Side-chain substitutions in a minibinder for a Streptomyces pyrimidine reductase

A largely nonpolar surface offers few directional bonds, so a binder must recognize it mainly by shape while accommodating the polar groups at its rim. This was the problem posed by a mostly helical site on the riboflavin biosynthesis pyrimidine reductase from Streptomyces, of which the sequence used may be a single domain. All structures and binding effects described here were inferred by computation, not observed.

Target sequence: MRYARLAKGAVTVTAATAVCHTLMTAGYAWAGAKAATGEATIFAGAFEWLVTTAGSWALMPLLLGAGMRAMRERGNTTLMVGGGLLWALLSLSLVDEIDRPDGSMPLPFLVFYVLAGTGLAGAGDRTARSG

Starting binder, an 81-residue minibinder with four helices: PEEEEEELAEFLAELAEDVEEAAAAEDDGDDSIIKAFEAFVKTVKKILSNPLLKKKFLKRFFKYSPKGDELYEAVMKIFNQ

Folding the sequences together gives this model.
């Protein structure tokens, strides 16, 4: 197990999570405000929600990949695909409730995601470990 | 509810296998961010093709509309014909 890669993965995932969570918080607040007015269209809040969700889902794997590349790590497909997938699934796990006051993910979900993402960074390097 | 959890768990296991396949395909030394993102997009398409996850996505999409519940039921009625 390469300790340096796990450390770089933890930093990258934490930064990416902060960015995507901030995007989600701001975008879902925007969607909620539009839905509350309802005056623009019958889909006003829905479009804002869709843009925010699509943006955060697309941005997460890109941030994970770019962050690891900036730290000179390679072999990041597991992290990018798995990390983006997990982020998307966590986003959907909140779909049945919108009583989140600002559209944010609960802190335990964020901590879980960071830990899981760090593990994915290590898993992407498993072939070097077995070598 | 336990049935849904078991089906979702099996689907997640399939997604995990797809992630490993994408990683294996790239192990030949080409670590392209664009190729990894394309693999991620394929995974997202599978998420939105899963009936349970598609329902969650559409339910949330329509919940932000003033008449979203009615629109959701109408759309699902059409799709389930």
């Amino acid at each position: 197990m390469r300790y340096a890669r796990l450390a770089k993965g933890a930093v990258t995932v934490t930064a990416a999570t902060a960015v995507c969570h901030t995007l989600m918080t701001a975008g879902y607040a925007w969607a909620g405000a539009k839905a509350a007015t309802g005056e623009a269209t019958i889909f006003a809040g829905a479009f804002e929600w869709l843009v925010t969700t699509a943006g955060s889902w697309a941005l997460m794997p890109l941030l994970l990949g770019a962050g690891m590349r900036a730290m000179r790590e390679r072999g990041n497909t597991t992290l990018m695909v798995g990390g983006g997938l997990l982020w998307a699934l966590l986003s959907l796990s909140l779909v049945d409730e919108i009583d989140r006051p600002d559209g944010s993910m609960p802190l335990p979900f964020l901590v879980f995601y960071v830990l899981a993402g760090t593990g994915l960074a290590g898993a992407g390097d498993r072939t070097a470990r077995s070598g | 509810p336990e049935e849904e959890e078991e089906e979702l768990a099996e689907f997640l296991a399939e997604l995990a296998e797809d992630v490993e396949e994408a990683a294996a395909a790239e192990d030949d030394g080409d670590d392209s961010i664009i190729k990894a993102f394309e693999a991620f997009v394929k995974t997202v398409k599978k998420i939105l093709s899963n009936p349970l996850l598609k329902k969650k996505f559409l339910k949330r999409f329509f919940k932000y509309s003033p008449k979203g519940d009615e629109l959701y039921e109408a759309v699902m009625k059409i799709f389930n014909q």

Each mutant was made from the best design so far, the current lead, and compared with it.

The first mutant carried proline in place of Glu2, which had no steady target contact, and leucine in place of Thr43, which lay against target Leu85 from the binder's second helix. Predicted affinity increased, and both substitutions were kept. Leu43 met the same leucine, plausibly a better match than a hydroxyl-bearing threonine, although the noncontacting proline may have contributed.

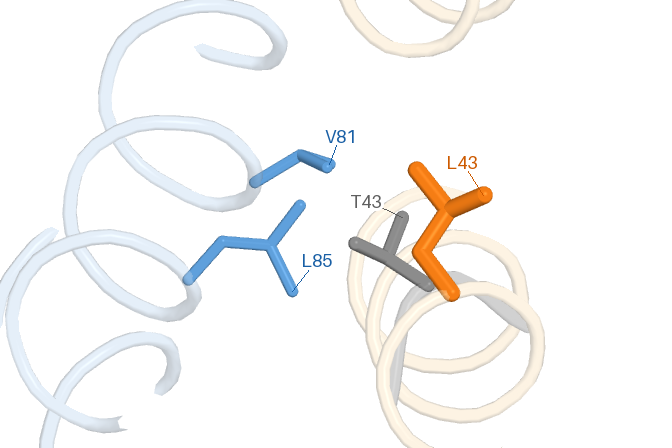
Leucine in place of binder Thr43 near target Val81 and Leu85, with the old side chain gray, the new one orange and target residues blue. Each close-up shows one of several predicted models, with close polar atoms joined by dashes; the discussion ignores those that don't recur across predictions.

The second had phenylalanine in place of Leu12, lysine in place of Glu26, tyrosine in place of Phe37 and isoleucine in place of Phe40. Leu12 had touched target Leu89, Glu26 had bonded to target Thr77 and Arg126, and the two phenylalanines had covered the target's surface around Pro61. Computed binding fell sharply. The pose shifted, Lys26 lost the glutamate's bonds, and Ile40 no longer reached target Gly84 or Leu85. Charge reversal and the missing ring were both plausible causes.

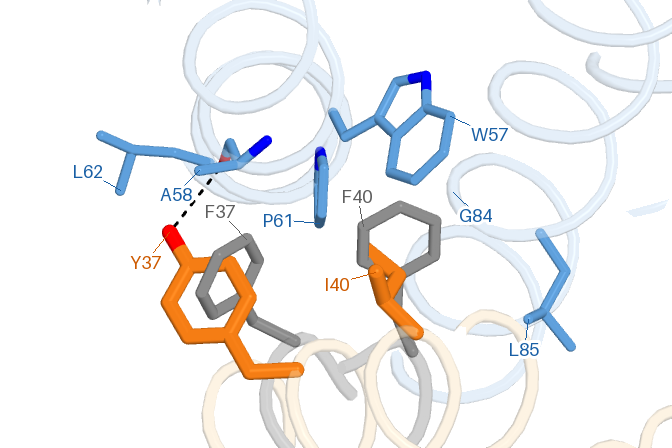
Isoleucine and tyrosine in place of binder Phe40 and Phe37 near target Trp57, Pro61 and Leu62, with the old binder laid onto the new pose.

Next came glutamate in place of the noncontacting Ala13, tyrosine in place of Phe40, and glutamate in place of Arg60. Phe40 had rested against target Trp57, Pro61, Gly84 and Leu85, and Arg60 against target Trp49 and Val95. The ranking was essentially unchanged, so the current lead stood. Tyr40 added a hydrogen bond to the target's Trp57 backbone and Glu60 kept the arginine's neighbors, but two polar interactions with target arginines disappeared elsewhere, perhaps offsetting any gain.

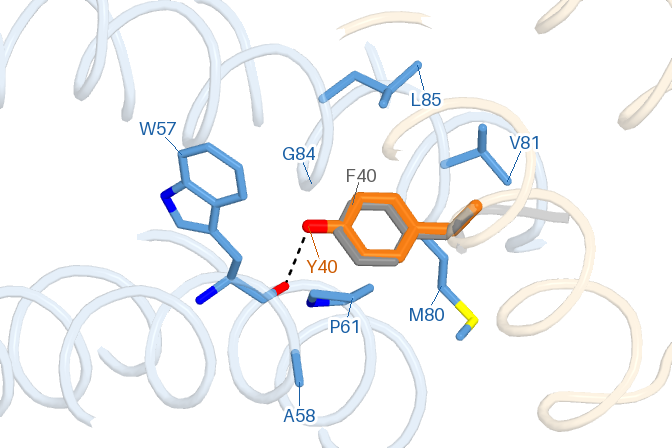
Tyrosine in place of binder Phe40 among target Trp57, Pro61, Val81 and Leu85.

The fourth mutant combined serine in place of the noncontacting Pro1, phenylalanine in place of Ile33, and glutamate in place of Arg60. Ile33, in the second helix, had touched target Gly65, Arg69 and Met80, and Arg60 target Trp49 and Val95. This was a better predicted binder and became the current lead. Phe33 additionally reached target Leu62, suggesting that a ring filled the space beside the glycine more fully. Glu60 sat near the like charges of target Asp96 and Asp99, making it a less obvious contributor.

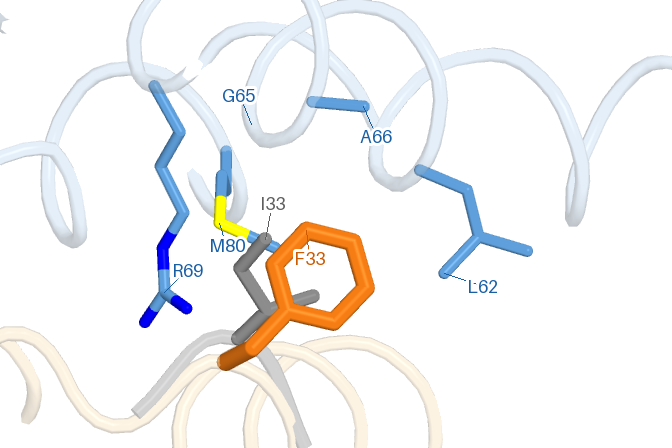
Phenylalanine in place of binder Ile33 beside target Leu62, Gly65, Arg69 and Met80.

The fifth introduced glutamate in place of both Leu12 and Ala36, serine in place of Ala22, and aspartate in place of Glu26. Leu12 had contacted target Leu89, while the others lay around target Thr77, with Glu26 hydrogen-bonded to it and Ala36 also touching target Met80. The predicted effect was strongly negative. Although Glu36 formed a salt bridge with target Arg69, Asp26 lost its hydrogen bond, and both new glutamates lay against nonpolar side chains, where shedding water was probably costly.

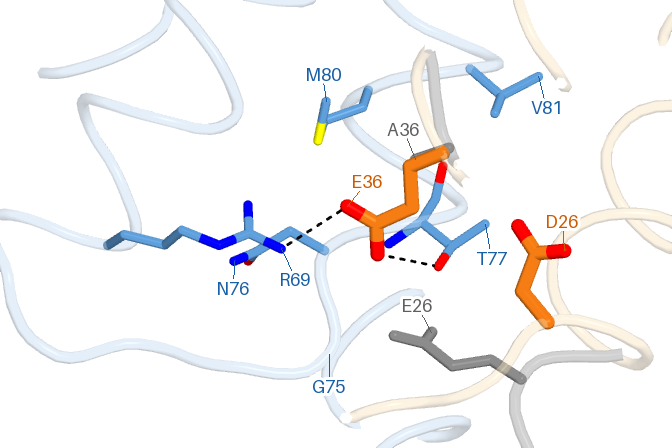
Glutamate and aspartate in place of binder Ala36 and Glu26 near target Arg69, Thr77 and Met80.

Two loop substitutions followed: threonine in place of Glu26, the partner of target Thr77, and tryptophan in place of Gly29, which had grazed target Arg74. The mutant ranked lower. Thr26 preserved the hydrogen bond and Trp29 found no steady partner, so the contacts explained little. The loop may have needed the glycine's flexibility or the glutamate's charge.

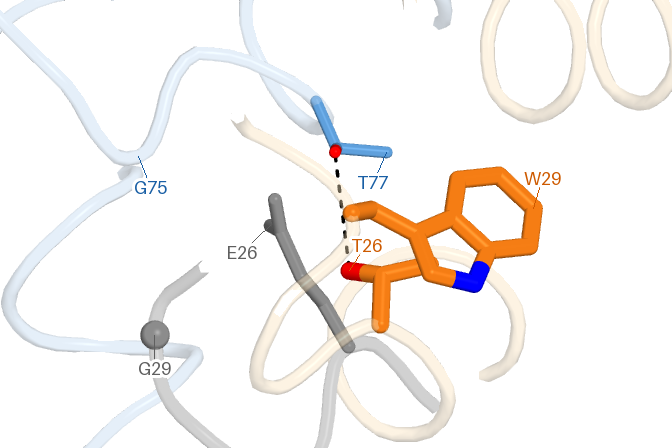
Threonine and tryptophan in place of binder Glu26 and Gly29, with target Gly75 and Thr77.

The seventh mutant had alanine in place of Ser32, tyrosine in place of Phe40, leucine in place of Lys54 and isoleucine in place of Met76. Ser32 had brushed target Arg69, Phe40 had spanned the target's surface from Trp57 to Leu85, and the other two had no steady contacts. Computed binding went up, and all four were carried forward. Tyr40 again bonded to the target's Trp57 backbone and touched target Val81, while Glu60 gained a salt bridge with target Arg100. Since tyrosine had also appeared in a neutral mutant, the benefit may have depended on the accompanying substitutions.

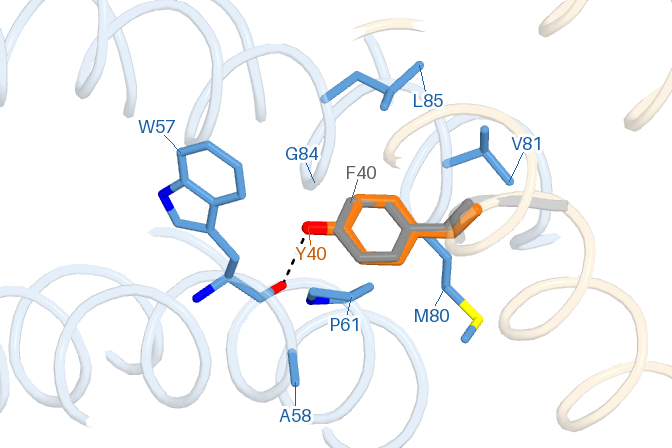
Tyrosine in place of binder Phe40, with target Trp57, Pro61, Val81 and Gly84.

In the fourth helix, glutamine was tried in place of Leu71, which touched target Ile42, together with glutamate in place of the noncontacting Ile78. Predicted affinity held about level, and neither was retained. Gln71 still met Ile42, suggesting that this peripheral contact tolerated a polar group.

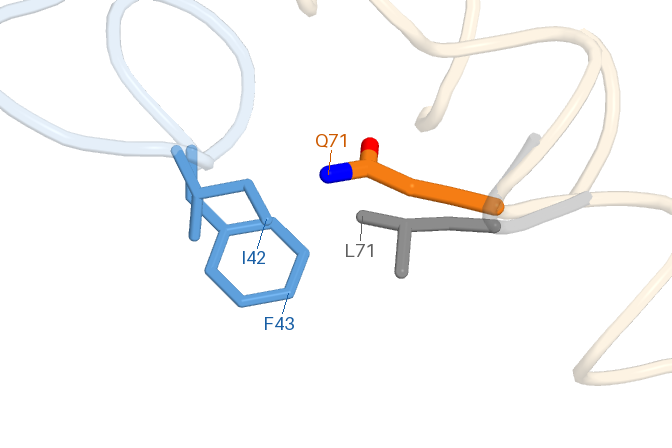
Glutamine in place of binder Leu71 near target Ile42 and Phe43.

The ninth mutant placed leucine at the positions of Ala36 and Phe37, lysine in place of Tyr40, and glutamate in place of Phe61. The first three had covered target Trp57, Pro61, Met80 and their neighbors, and Phe61 had lain against target Phe43, Ala46, Trp49 and Leu50. It ranked far lower, and no reliable binding arrangement emerged. Removing three rings and adding two charges probably disrupted the nonpolar core of the interface.

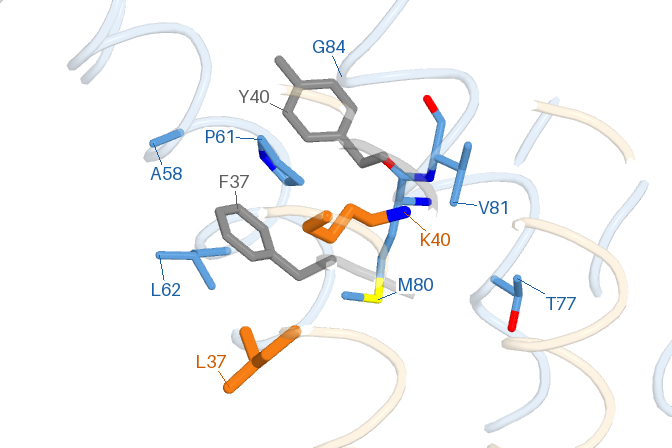
Lysine and leucine in place of binder Tyr40 and Phe37, with target Pro61, Leu62 and Val81.

The tenth had aspartate in place of Glu26, leucine in place of Phe33, glycine in place of Ala36 and arginine in place of Leu43. Their target partners had included Thr77, Arg69, Met80 and Leu85, respectively. Predicted affinity decreased. Asp26 kept the hydrogen bond this time, but Leu33 lost target Arg69, Gly36 made only glancing contacts, and Arg43 lay against target Val81 and Leu85. Looser packing and a charge on nonpolar surface could each have contributed.

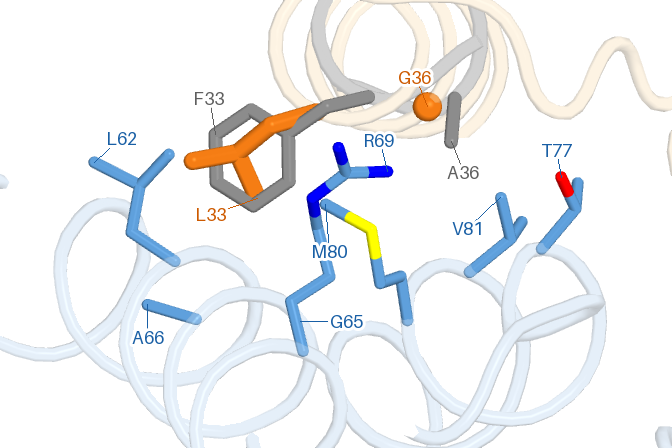
Leucine and glycine in place of binder Phe33 and Ala36 near target Leu62, Arg69 and Met80.

Another mutant carried proline in place of Asp27, valine in place of Ser65 and glutamate in place of Ala74. Only Ser65, in a loop, had engaged the target steadily, through a hydrogen bond to the Ile42 backbone. The predicted effect was neutral, leaving the current lead in place. Val65 lacked that bond and merely skimmed the surface, so the bond appeared dispensable.

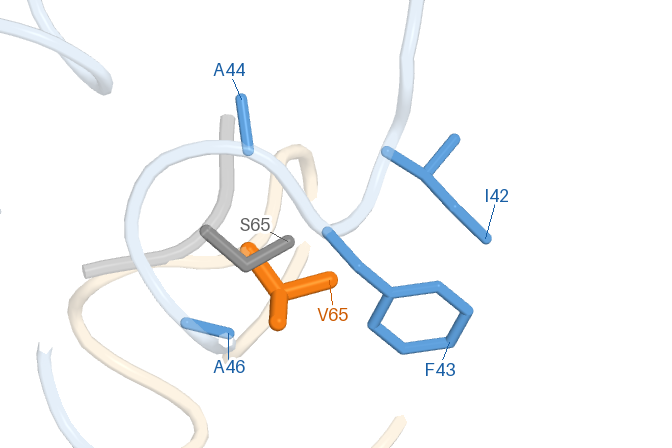
Valine in place of binder Ser65 near target Ile42, Phe43 and Ala46.

Valine in place of Ser65, again removing the partner of target Ile42, was then combined with glutamate in place of Lys55 and asparagine in place of Lys67, neither lysine having a steady contact. The result was a much poorer predicted binder. Val65 rested on target Phe43, while the binder's third helix lost contacts with target Leu92, Val95 and Asp96. Because valine had just been tolerated, suspicion fell on the lost positive charges or the combination.

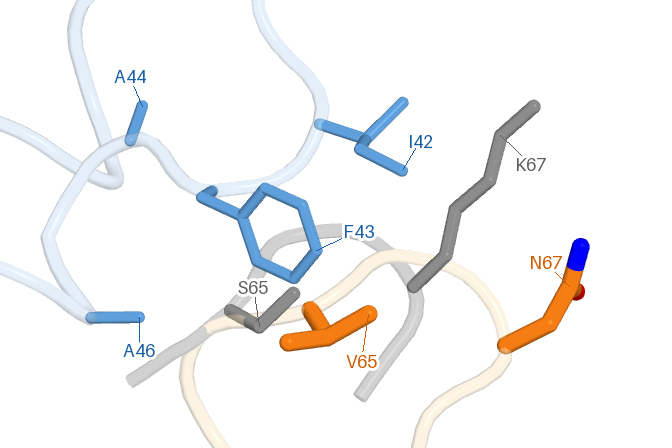
Valine and asparagine in place of binder Ser65 and Lys67, with target Ile42, Phe43 and Ala44.

The thirteenth mutant had histidine in place of Asn50 and asparagine in place of Lys67, both loop positions without steady target contacts. Computed binding scarcely moved, and neither was adopted. The new residues also lacked contacts. This made Glu55 the likelier source of the preceding loss, perhaps through repulsion from the target's acidic rim, although it was never tested alone.

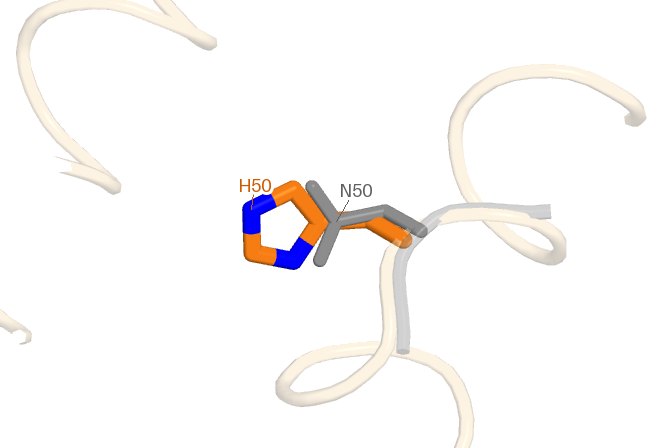
Histidine in place of binder Asn50, with no target residue close enough to be drawn.

Next were glutamine in place of Val19, histidine in place of Tyr40 and tryptophan in place of Lys59. Val19 had touched target Val81 and Gly82, Tyr40 had bonded to and packed against target Trp57, and Lys59 had formed a salt bridge with target Asp96. Predicted affinity decreased greatly. His40 kept the backbone hydrogen bond but lost packing against target Trp57, Val81 and Leu85, suggesting that the bond alone was insufficient. Trp59 also gave up the salt bridge, and Gln19 brought an amide onto nonpolar surface.

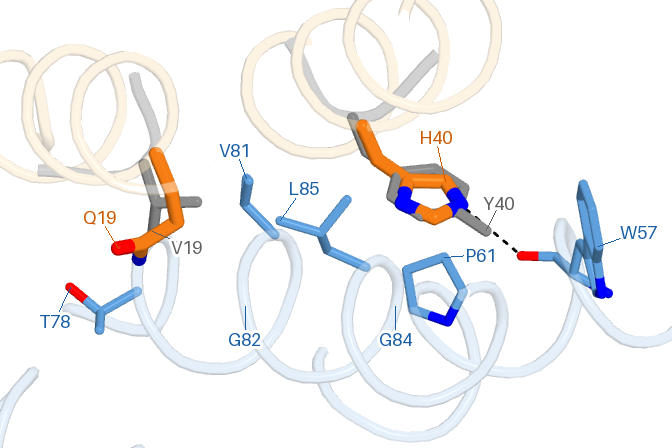
Histidine and glutamine in place of binder Tyr40 and Val19 near target Trp57, Val81 and Gly82.

In the third helix, isoleucine was put in place of Leu53 and glutamate in place of Phe57. Both had touched target Leu92, and Phe57 also target Trp49, Leu50 and Trp57. Computed binding went down. Ile53 kept its contact, whereas Glu57 retained only Leu92, and the binder's Lys59 lost its salt bridge. Exchanging a ring for a charge between two tryptophans was the likelier cause.

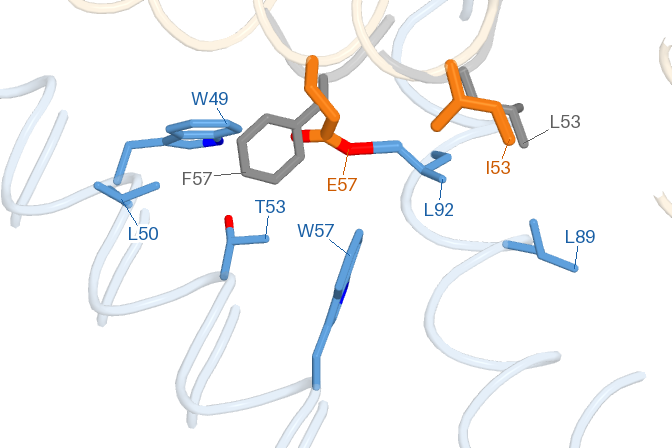
Glutamate and isoleucine in place of binder Phe57 and Leu53 near target Trp49, Trp57 and Leu92.

The sixteenth mutant had phenylalanine in place of both Leu12 and Leu71, which had touched target Leu89 and Ile42 respectively, and proline in place of Tyr40, the partner of target Trp57. The predicted effect was severely negative, and the binder could not be placed with confidence. Proline probably distorted the second helix as well as removing its central ring, though the phenylalanines could not be excluded.

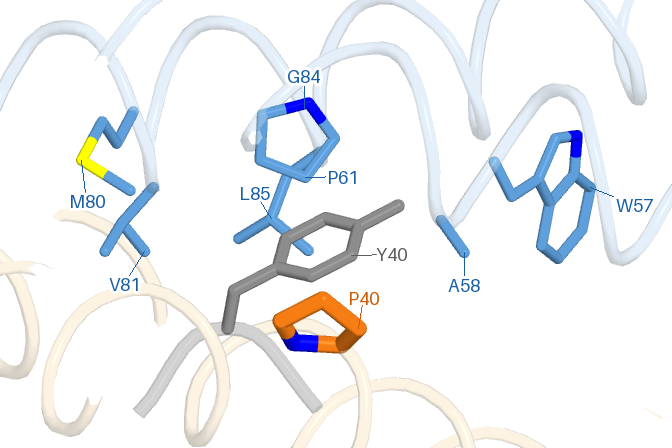
Proline in place of binder Tyr40 near target Trp57, Pro61 and Val81, with the mutant laid onto the earlier design's pose.

The seventh mutant therefore remained the best design, ranking far above the start with a confidently predicted interface. It had acquired Ser1, Pro2, Ala32, Phe33, Tyr40, Leu43, Leu54, Glu60 and Ile76.

Final sequence: SPEEEEELAEFLAELAEDVEEAAAAEDDGDDAFIKAFEAYVKLVKKILSNPLLLKKFLKEFFKYSPKGDELYEAVIKIFNQ

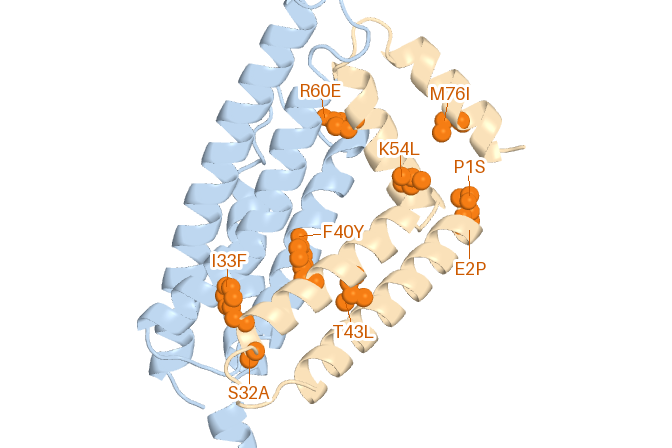
The final complex, with the target pale blue, the binder pale orange and side chains that differ from the start as orange spheres.

Because substitutions came in groups, individual preferences remained inferences. The predictions favored aromatic binder residues along the target's nonpolar face: Phe33, Phe37 and Tyr40 over the surface around target Pro61, and Phe57 and Phe61 against target Trp49 and Leu50. Around these, they favored aliphatic binder residues, namely Leu12, Val19, Leu43 and a small Ala36. At the rim, they favored binder Glu26 bonded to target Thr77 and lysines in the third helix near target Asp96, while binder positions 65, 67 and 71 appeared more forgiving. The features to avoid, on these predictions, were charges on the nonpolar face, smaller replacements for the central rings, and proline within the second helix.